Biochemist: What is the target, and where does the binder sit?

Structural biologist: It is the nucleoid-associated protein GXZ71_01525 from Bacillota, or possibly one domain of it. The site is mostly helical, with some strand and loop. The binder is an 88-residue minibinder with three helices. All structures and binding effects here are computed, not measured, and may be mistaken.

Biochemist: The target sequence is: MGGGNMNYSSMLKQAQKMQADIAKAQEELENSTFESKAGGGVVTVAMKGDYTMDSITIDPVVLEDADVEMLQDLILTAVNESVGKINAKKEETMGKATGGMRMPF

The starting binder is: SEEIEEAAEEVDKFFEKQVEKQRKQREKMLENLKEILGEILGEKDAKKIVDRLKSETSEAGDLAELFEKAFKFVKKIFEMLKKAESSS

The predicted pose of the binder on its target:
């Protein structure tokens, strides 16, 4: 009946599906690129979903005119924004994969 | 029962690997950034940027916690499956 949610075969399949969904989504995410800009595009960072940096572009004007602290702030802003995008996508992916198992806790 | 035990071990290993992977990804990001910026700015300035990023972010820890929650959830399901089988 409906009170017999001790259907272990179904629970096992659901857990295995969640593992498979997470693995697939994680692989796809790690191959995706997330781009962010700071200073109106003076610094552009492209990171893959595994947090490796694909590229960083720094406008030569900033290298010539800005001091080190300003350059540091621009780079940190762009990197932190890209990390934030990756983290948000990972949280979304985990929410989708676990959404079918709403009740056990 | 043997099939359930093997499935539980596979899922357990997968989630343990994911938690460790998340923790290592931050370290690799910092090393990658240091190498790239070292080529552009020199080692001294690259180190300053990486040190500031280390001190200002701990977001890899938050992601590991997310995977640990999913890991505990799945592990609890498999523990219940094991108990139900052995108590019958």
């Amino acid at each position: 009946m409906g009170g017999g949610n001790m259907n272990y075969s179904s629970m096992l399949k659901q857990a295995q599906k969640m593992q498979a969904d997470i693995a697939k989504a994680q692989e796809e995410l790690e191959n995706s690129t997330f781009e962010s800009k700071a200073g109106g595009g003076v610094v552009t960072v492209a990171m893959k979903g595994d947090y490796t940096m694909d590229s960083i572009t720094i406008d030569p004007v900033v290298l010539e005119d800005a001091d080190v602290e300003m350059l540091q702030d621009l780079i940190l802003t762009a990197v932190n924004e890209s990390v934030g995008k990756i983290n948000a996508k990972k949280e979304e992916t985990m929410g989708k994969a676990t959404g079918g198992m709403r009740m056990p806790f | 029962s043997e099939e359930i035990e093997e499935a539980a071990e596979e899922v357990d290993k997968f989630f343990e690997k994911q938690v460790e992977k998340q923790r290592k990804q931050r370290e690799k990001m910092l090393e990658n950034l240091k190498e790239i910026l070292g080529e552009i700015l020199g080692e001294k300035d690259a180190k300053k940027i990486v040190d500031r990023l280390k001190s200002e972010t701990s977001e890899a820890g938050d992601l590991a916690e997310l995977f640990e929650k999913a890991f505990k959830f799945v592990k609890k399901i498999f523990e219940m499956l094991k108990k139900a089988e052995s108590s019958s």

Each step mutates the baseline, the best design so far. What's F14H in the binder likely to do to binding?

Structural biologist: Likely diminish it greatly. F14, on the binder's first helix, rests against target Q19, I22 and A23, while the histidine variant has no reliable pose. A smaller, more polar ring probably covers that largely nonpolar patch poorly. F14 stays.

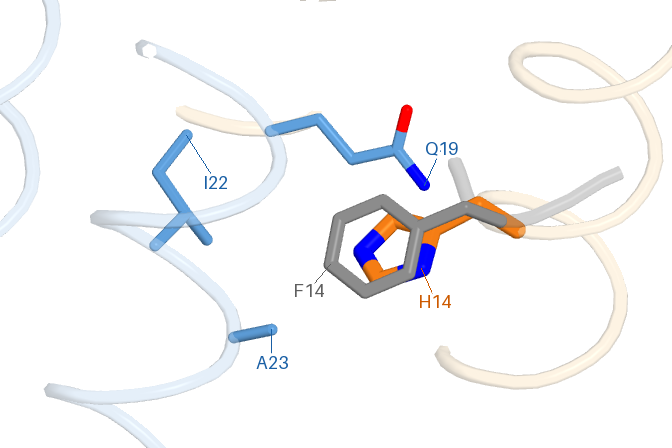
F14H laid onto the earlier design's pose near target Q19, I22 and A23, with the old side chain gray, the new one orange and target residues blue. Dashes in these pictures mark polar contacts in a single prediction; the text counts only contacts that most of the models share.

Biochemist: Say whether V11T with F67I raises binding.

Structural biologist: It doesn't; it lowers predicted binding, and both are dropped. Binder V11 only grazes target Q19, and F67, on the third helix, lies against target M94. The variant's placement is uncertain. Branched isoleucine may fit the methionine badly, but the two effects can't be separated.

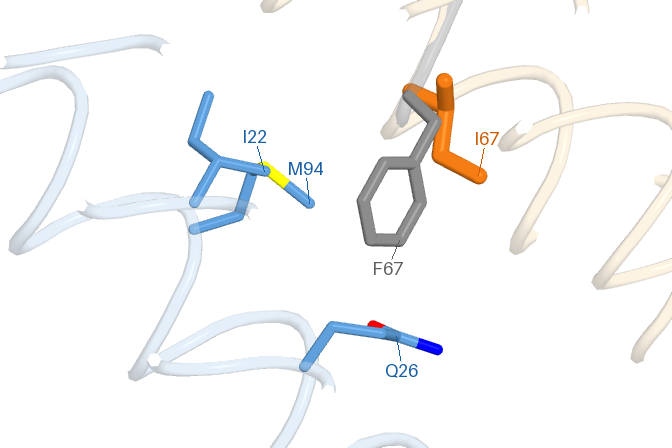
F67I near target I22, Q26 and M94.

Biochemist: Estimate whether I40M improves, impairs or maintains binding.

Structural biologist: Likely maintains. On the first helix, I40 hardly reaches target strand residues I56 and I58. The longer methionine settles against both, but the extra contact brings no clear benefit, so I40 stays.

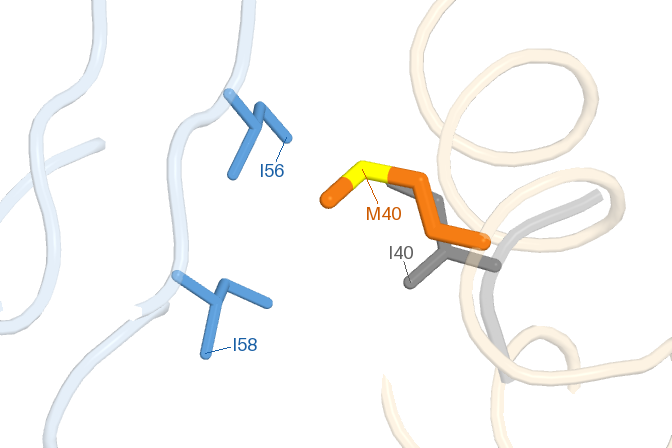
I40M beside target I56 and I58.

Biochemist: How does R52Q stack up against the baseline?

Structural biologist: Behind it in predicted binding. R52, on the second helix, hydrogen-bonds to target Q72, forms a salt bridge with D73 and leans on L76. The glutamine variant has no dependable pose. Losing arginine's charge and reach is the likely cost, and R52 is kept.

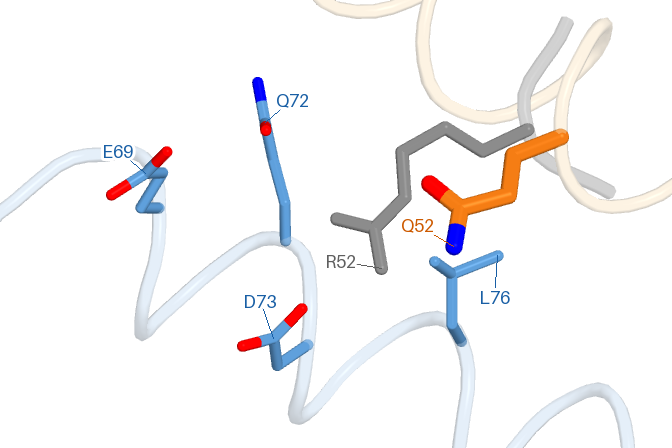
R52Q near target Q72, D73 and L76.

Biochemist: Do L53N and L81M improve complementarity with the target?

Structural biologist: No, predicted binding worsens sharply, and neither is kept. Binder L53 sits on target L76 and V79, and binder L81 on target Y8. The variant can't be placed with confidence. I suspect a small polar asparagine suits that hydrophobic patch poorly, though L81M may contribute.

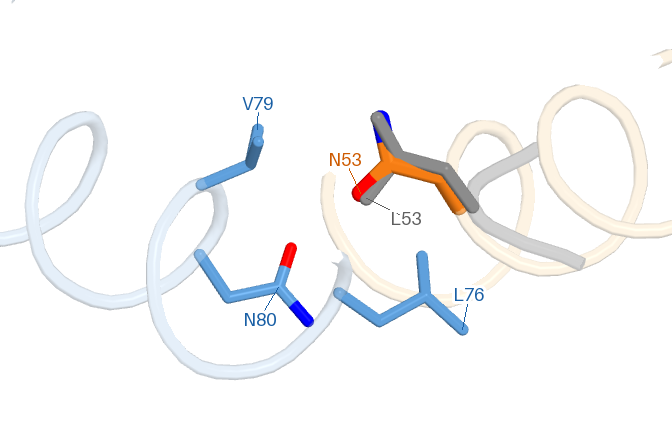
L53N near target L76, V79 and N80.

Biochemist: Is Q25K with F73L likely to be harmful?

Structural biologist: Yes, likely very harmful, so the baseline stands. Binder Q25 hydrogen-bonds to target E30 and K90 and touches Y51, while F73 meets target M101. No trustworthy pose emerges. Lysine could be repelled by K90, and leucine offers the methionine less surface; either might matter.

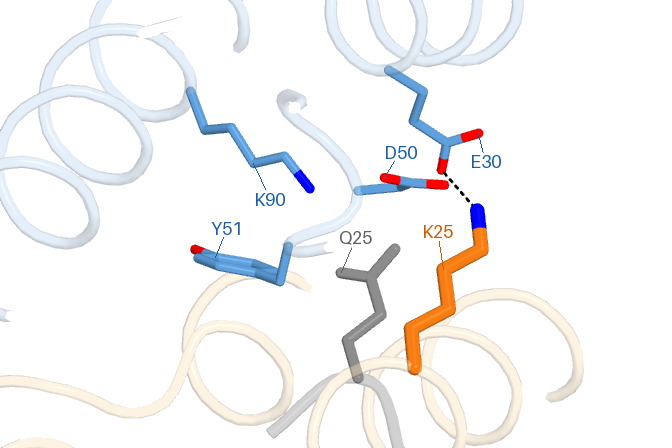
Q25K among target E30, D50, Y51 and K90.

Biochemist: What's I77F likely to do?

Structural biologist: Likely enhance binding, and it joins the baseline. I77, on the third helix, touches target M11 and M101. Phenylalanine keeps those and adds A15 and loop residues R102, M103 and P104. Nearby, binder K76 picks up target M103 and L81 picks up M11. The broad ring seems to fill the space between the target's first helix and its C-terminal loop.

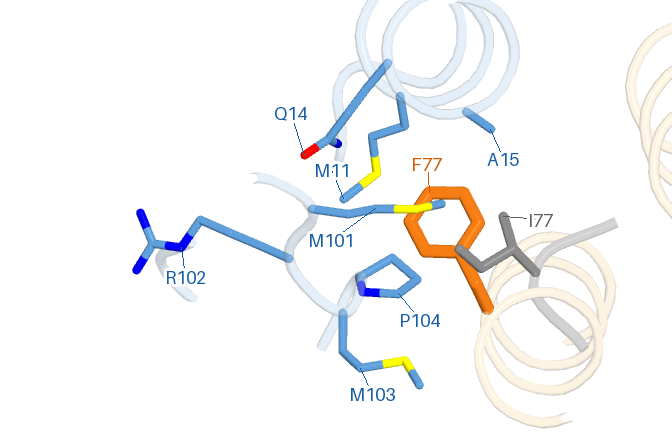
I77F among target M11, A15, M101, R102, M103 and P104.

Biochemist: Say whether V11N with L53W raises binding.

Structural biologist: It does, by prediction, and both carry forward. Binder N11 makes fuller contact with target Q19 than valine does. W53 keeps leucine's hold on target L76 and V79 and adds a hydrogen bond to N80. Tryptophan plausibly suits a hydrophobic patch with a polar edge, though the pair shares the credit. The gain comes despite binder Q25 losing its hydrogen bonds.

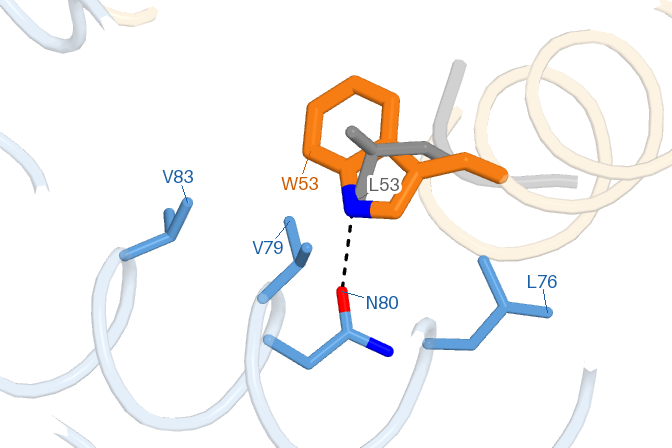
L53W beside target L76, V79, N80 and V83.

Biochemist: Estimate what D45L, L63V, L66K and E85D do together.

Structural biologist: They likely improve binding, and all enter the baseline. Binder L45 rests on target Q72, which aspartate only brushes. V63 lies against target N87 and K90, giving up leucine's Y51 contact and a backbone hydrogen bond to K90. K66 stays on target E91 but leaves K90; its charge may suit the glutamate, although no salt bridge appears. D85 keeps target Y8 and adds a backbone hydrogen bond to it. Binder N11 also now hydrogen-bonds to target Q19. No single mutation can claim the gain.

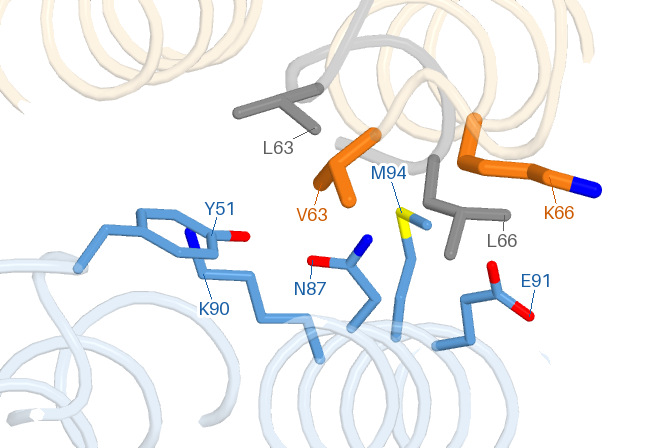
L63V and L66K near target Y51, N87, K90, E91 and M94.

Biochemist: How does a variant with I4F, N11Q, Q22T and K66S compare with the baseline?

Structural biologist: It is predicted to fall behind, and is discarded. Binder F4 still meets target Y8 and L12, Q11 still hydrogen-bonds to Q19, and S66 still touches E91. T22 keeps the hydrogen bond to target K90 but loses the one to Q26, and binder Q25 loses Y51 and K90. Removing a positive charge beside E91 may hurt, but the contacts identify no clear cause.

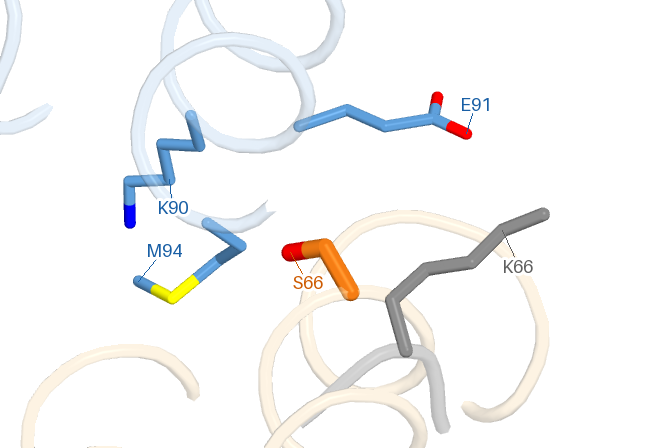
K66S near target K90, E91 and M94.

Biochemist: Does E59P improve the fit?

Structural biologist: No, predicted binding worsens, so E59 stays. Neither residue makes lasting target contact from this binder loop. Yet binder Q22 loses its hydrogen bond to target Q26, and W53 loses contact with V83. Proline's restricted backbone may shift the helices, an indirect effect the contacts can't establish.

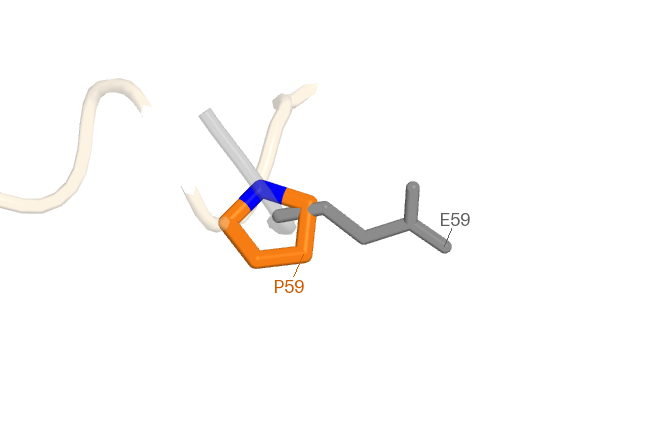
E59P, with no target residue close enough to be drawn.

Biochemist: Is Q22T with N32D likely to be harmful?

Structural biologist: No, likely neutral, and the baseline is unchanged. Binder position 22 trades hydrogen bonds to target Q26 and K90 for contact with Y51. Position 32 loses target T52 and a hydrogen bond to the M53 backbone, but lies against M53. New packing by binder R26 and M29 may offset those losses.

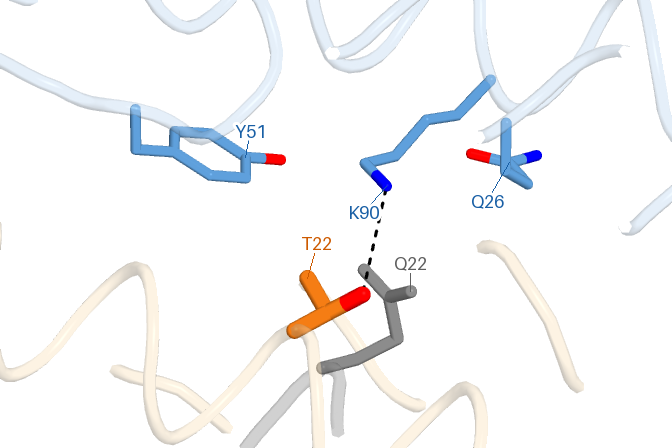
Q22T near target Q26, Y51 and K90.

Biochemist: What are K21R and F67L likely to do?

Structural biologist: Likely nothing, so neither is adopted. Binder R21 preserves lysine's salt bridge to target E30 and adds contact with Q26. L67 keeps target M94 but loses Q26. Position 67 apparently needn't be aromatic, at least alongside R21.

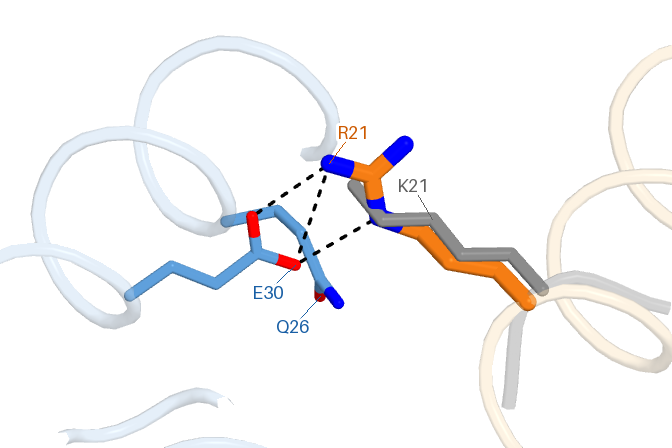
K21R beside target Q26 and E30.

Biochemist: Say whether E3Y with F77I raises binding.

Structural biologist: It doesn't; predicted binding falls steeply, and both are rejected. Binder Y3 rests on target L12, which glutamate scarcely reaches. I77 retains target M11 and M101 but lets go of R102, M103 and P104. Since I77F helps on its own, undoing it is the likelier cause.

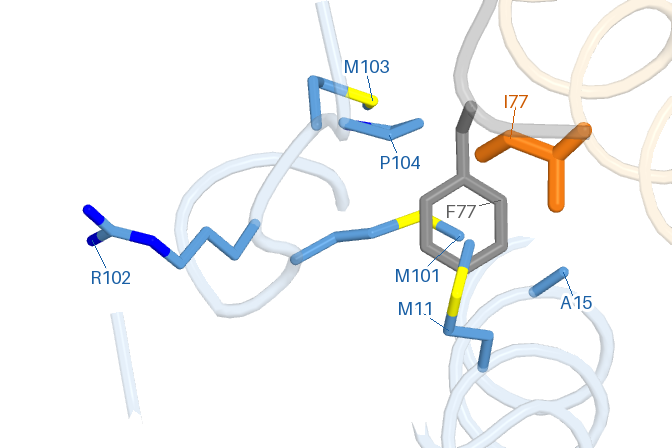
F77I among target M11, M101, R102, M103 and P104.

Biochemist: Estimate whether N32D with E59P improves, impairs or maintains binding.

Structural biologist: Likely impairs it severely, so the baseline holds. Binder D32 keeps the hydrogen bond to target M53's backbone but loses T52, and P59 again has no stable contact. Farther off, binder N11 loses its bond to target Q19, and F14 leaves Q19 and I22 for A23. Proline is unfavorable alone and D32 is tolerated with T22, so the larger drop may reflect their combination.

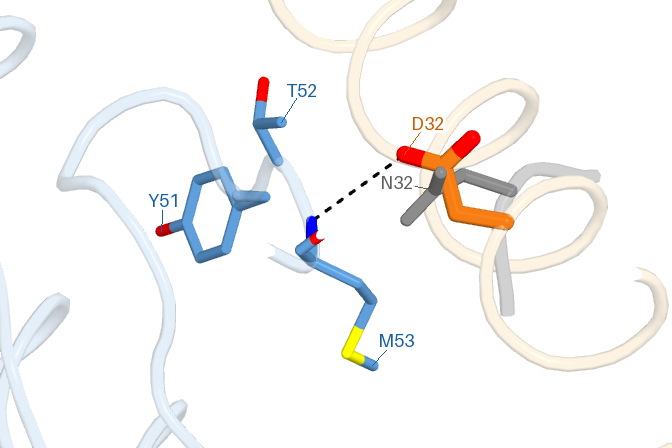
N32D near target Y51, T52 and M53.

Biochemist: How does Q25H with L41V stack up?

Structural biologist: Behind the baseline in the predictions, and it is set aside. Binder H25 keeps target Y51 but loses D50 and the hydrogen bonds to E30 and K90. Position 41 only skims target I58, L63 and L71 either way. Histidine may fit less well than flexible glutamine, but those bonds also vanish in the step that gains W53, so they aren't a full explanation.

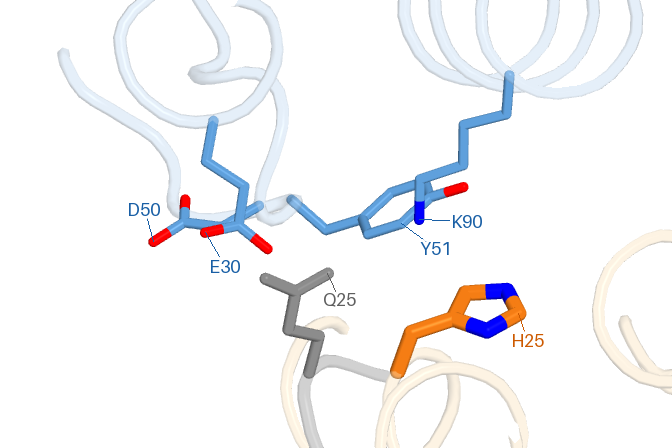
Q25H among target E30, D50, Y51 and K90.

Biochemist: Does M80A improve complementarity?

Structural biologist: No, predicted binding is about unchanged, and M80 stays. On the third helix, methionine touches target M103, P104 and F105, while alanine reaches only P104. Binder K76 also loses M103. These contacts at the target's very end seem dispensable.

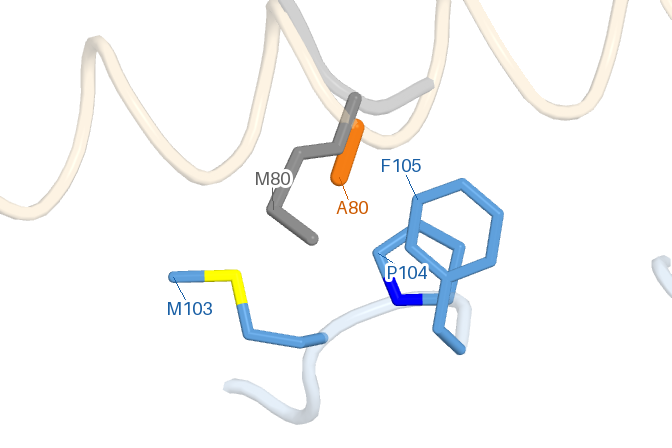
M80A beside target M103, P104 and F105.

Biochemist: Is combining M29Y, K76G, F77V and L81V likely to be harmful?

Structural biologist: Yes, likely very harmful, and none is kept. Binder Y29 extends from target Y51 onto M47, V79 and V83. But G76 loses target M103, V77 loses R102, M103 and P104, and V81 keeps Y8 and M11 while losing P104. Glycine may also weaken the helix. The result fits a need for bulk at 77, without isolating it.

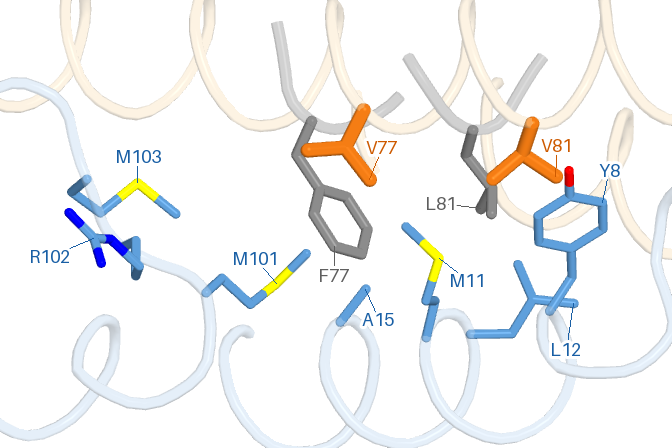
F77V and L81V near target Y8, M11, M101, R102 and M103.

Biochemist: Which design comes out best overall?

Structural biologist: The one carrying V11N, D45L, L53W, L63V, L66K, I77F and E85D. It is predicted to bind far better than the start, with a confidently modelled interface.

Its sequence is: SEEIEEAAEENDKFFEKQVEKQRKQREKMLENLKEILGEILGEKLAKKIVDRWKSETSEAGDVAEKFEKAFKFVKKFFEMLKKADSSS

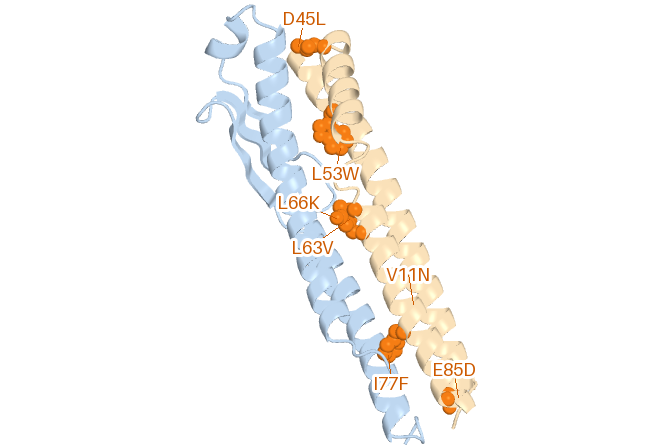
The whole final complex, with the target pale blue, the binder pale orange and side chains that differ from the start as orange spheres.

Biochemist: What does this target want from a binder?

Structural biologist: The predictions favor broad hydrophobic coverage with well-placed polar partners. Single mutations give the clearest support to binder F77 between target M11 and the M101 to P104 loop, F14 against target Q19 and I22, and R52 reaching target Q72 and D73.

Evidence from combined mutations favors a large hydrophobic residue at binder 53, with tryptophan covering target L76 and bonding to N80. It also supports an amide at 11 facing target Q19, glutamine at 25 between E30 and K90, and perhaps lysine at 66 near E91. Either lysine or arginine at 21 pairs with target E30, and positions 40 and 80 look tolerant.

The predictions argue against histidine at binder 14, glutamine at 52, smaller branched residues at 77 and proline at 59, and less directly against asparagine at 53 and lysine or histidine at 25. Extra contact alone does not ensure better predicted binding.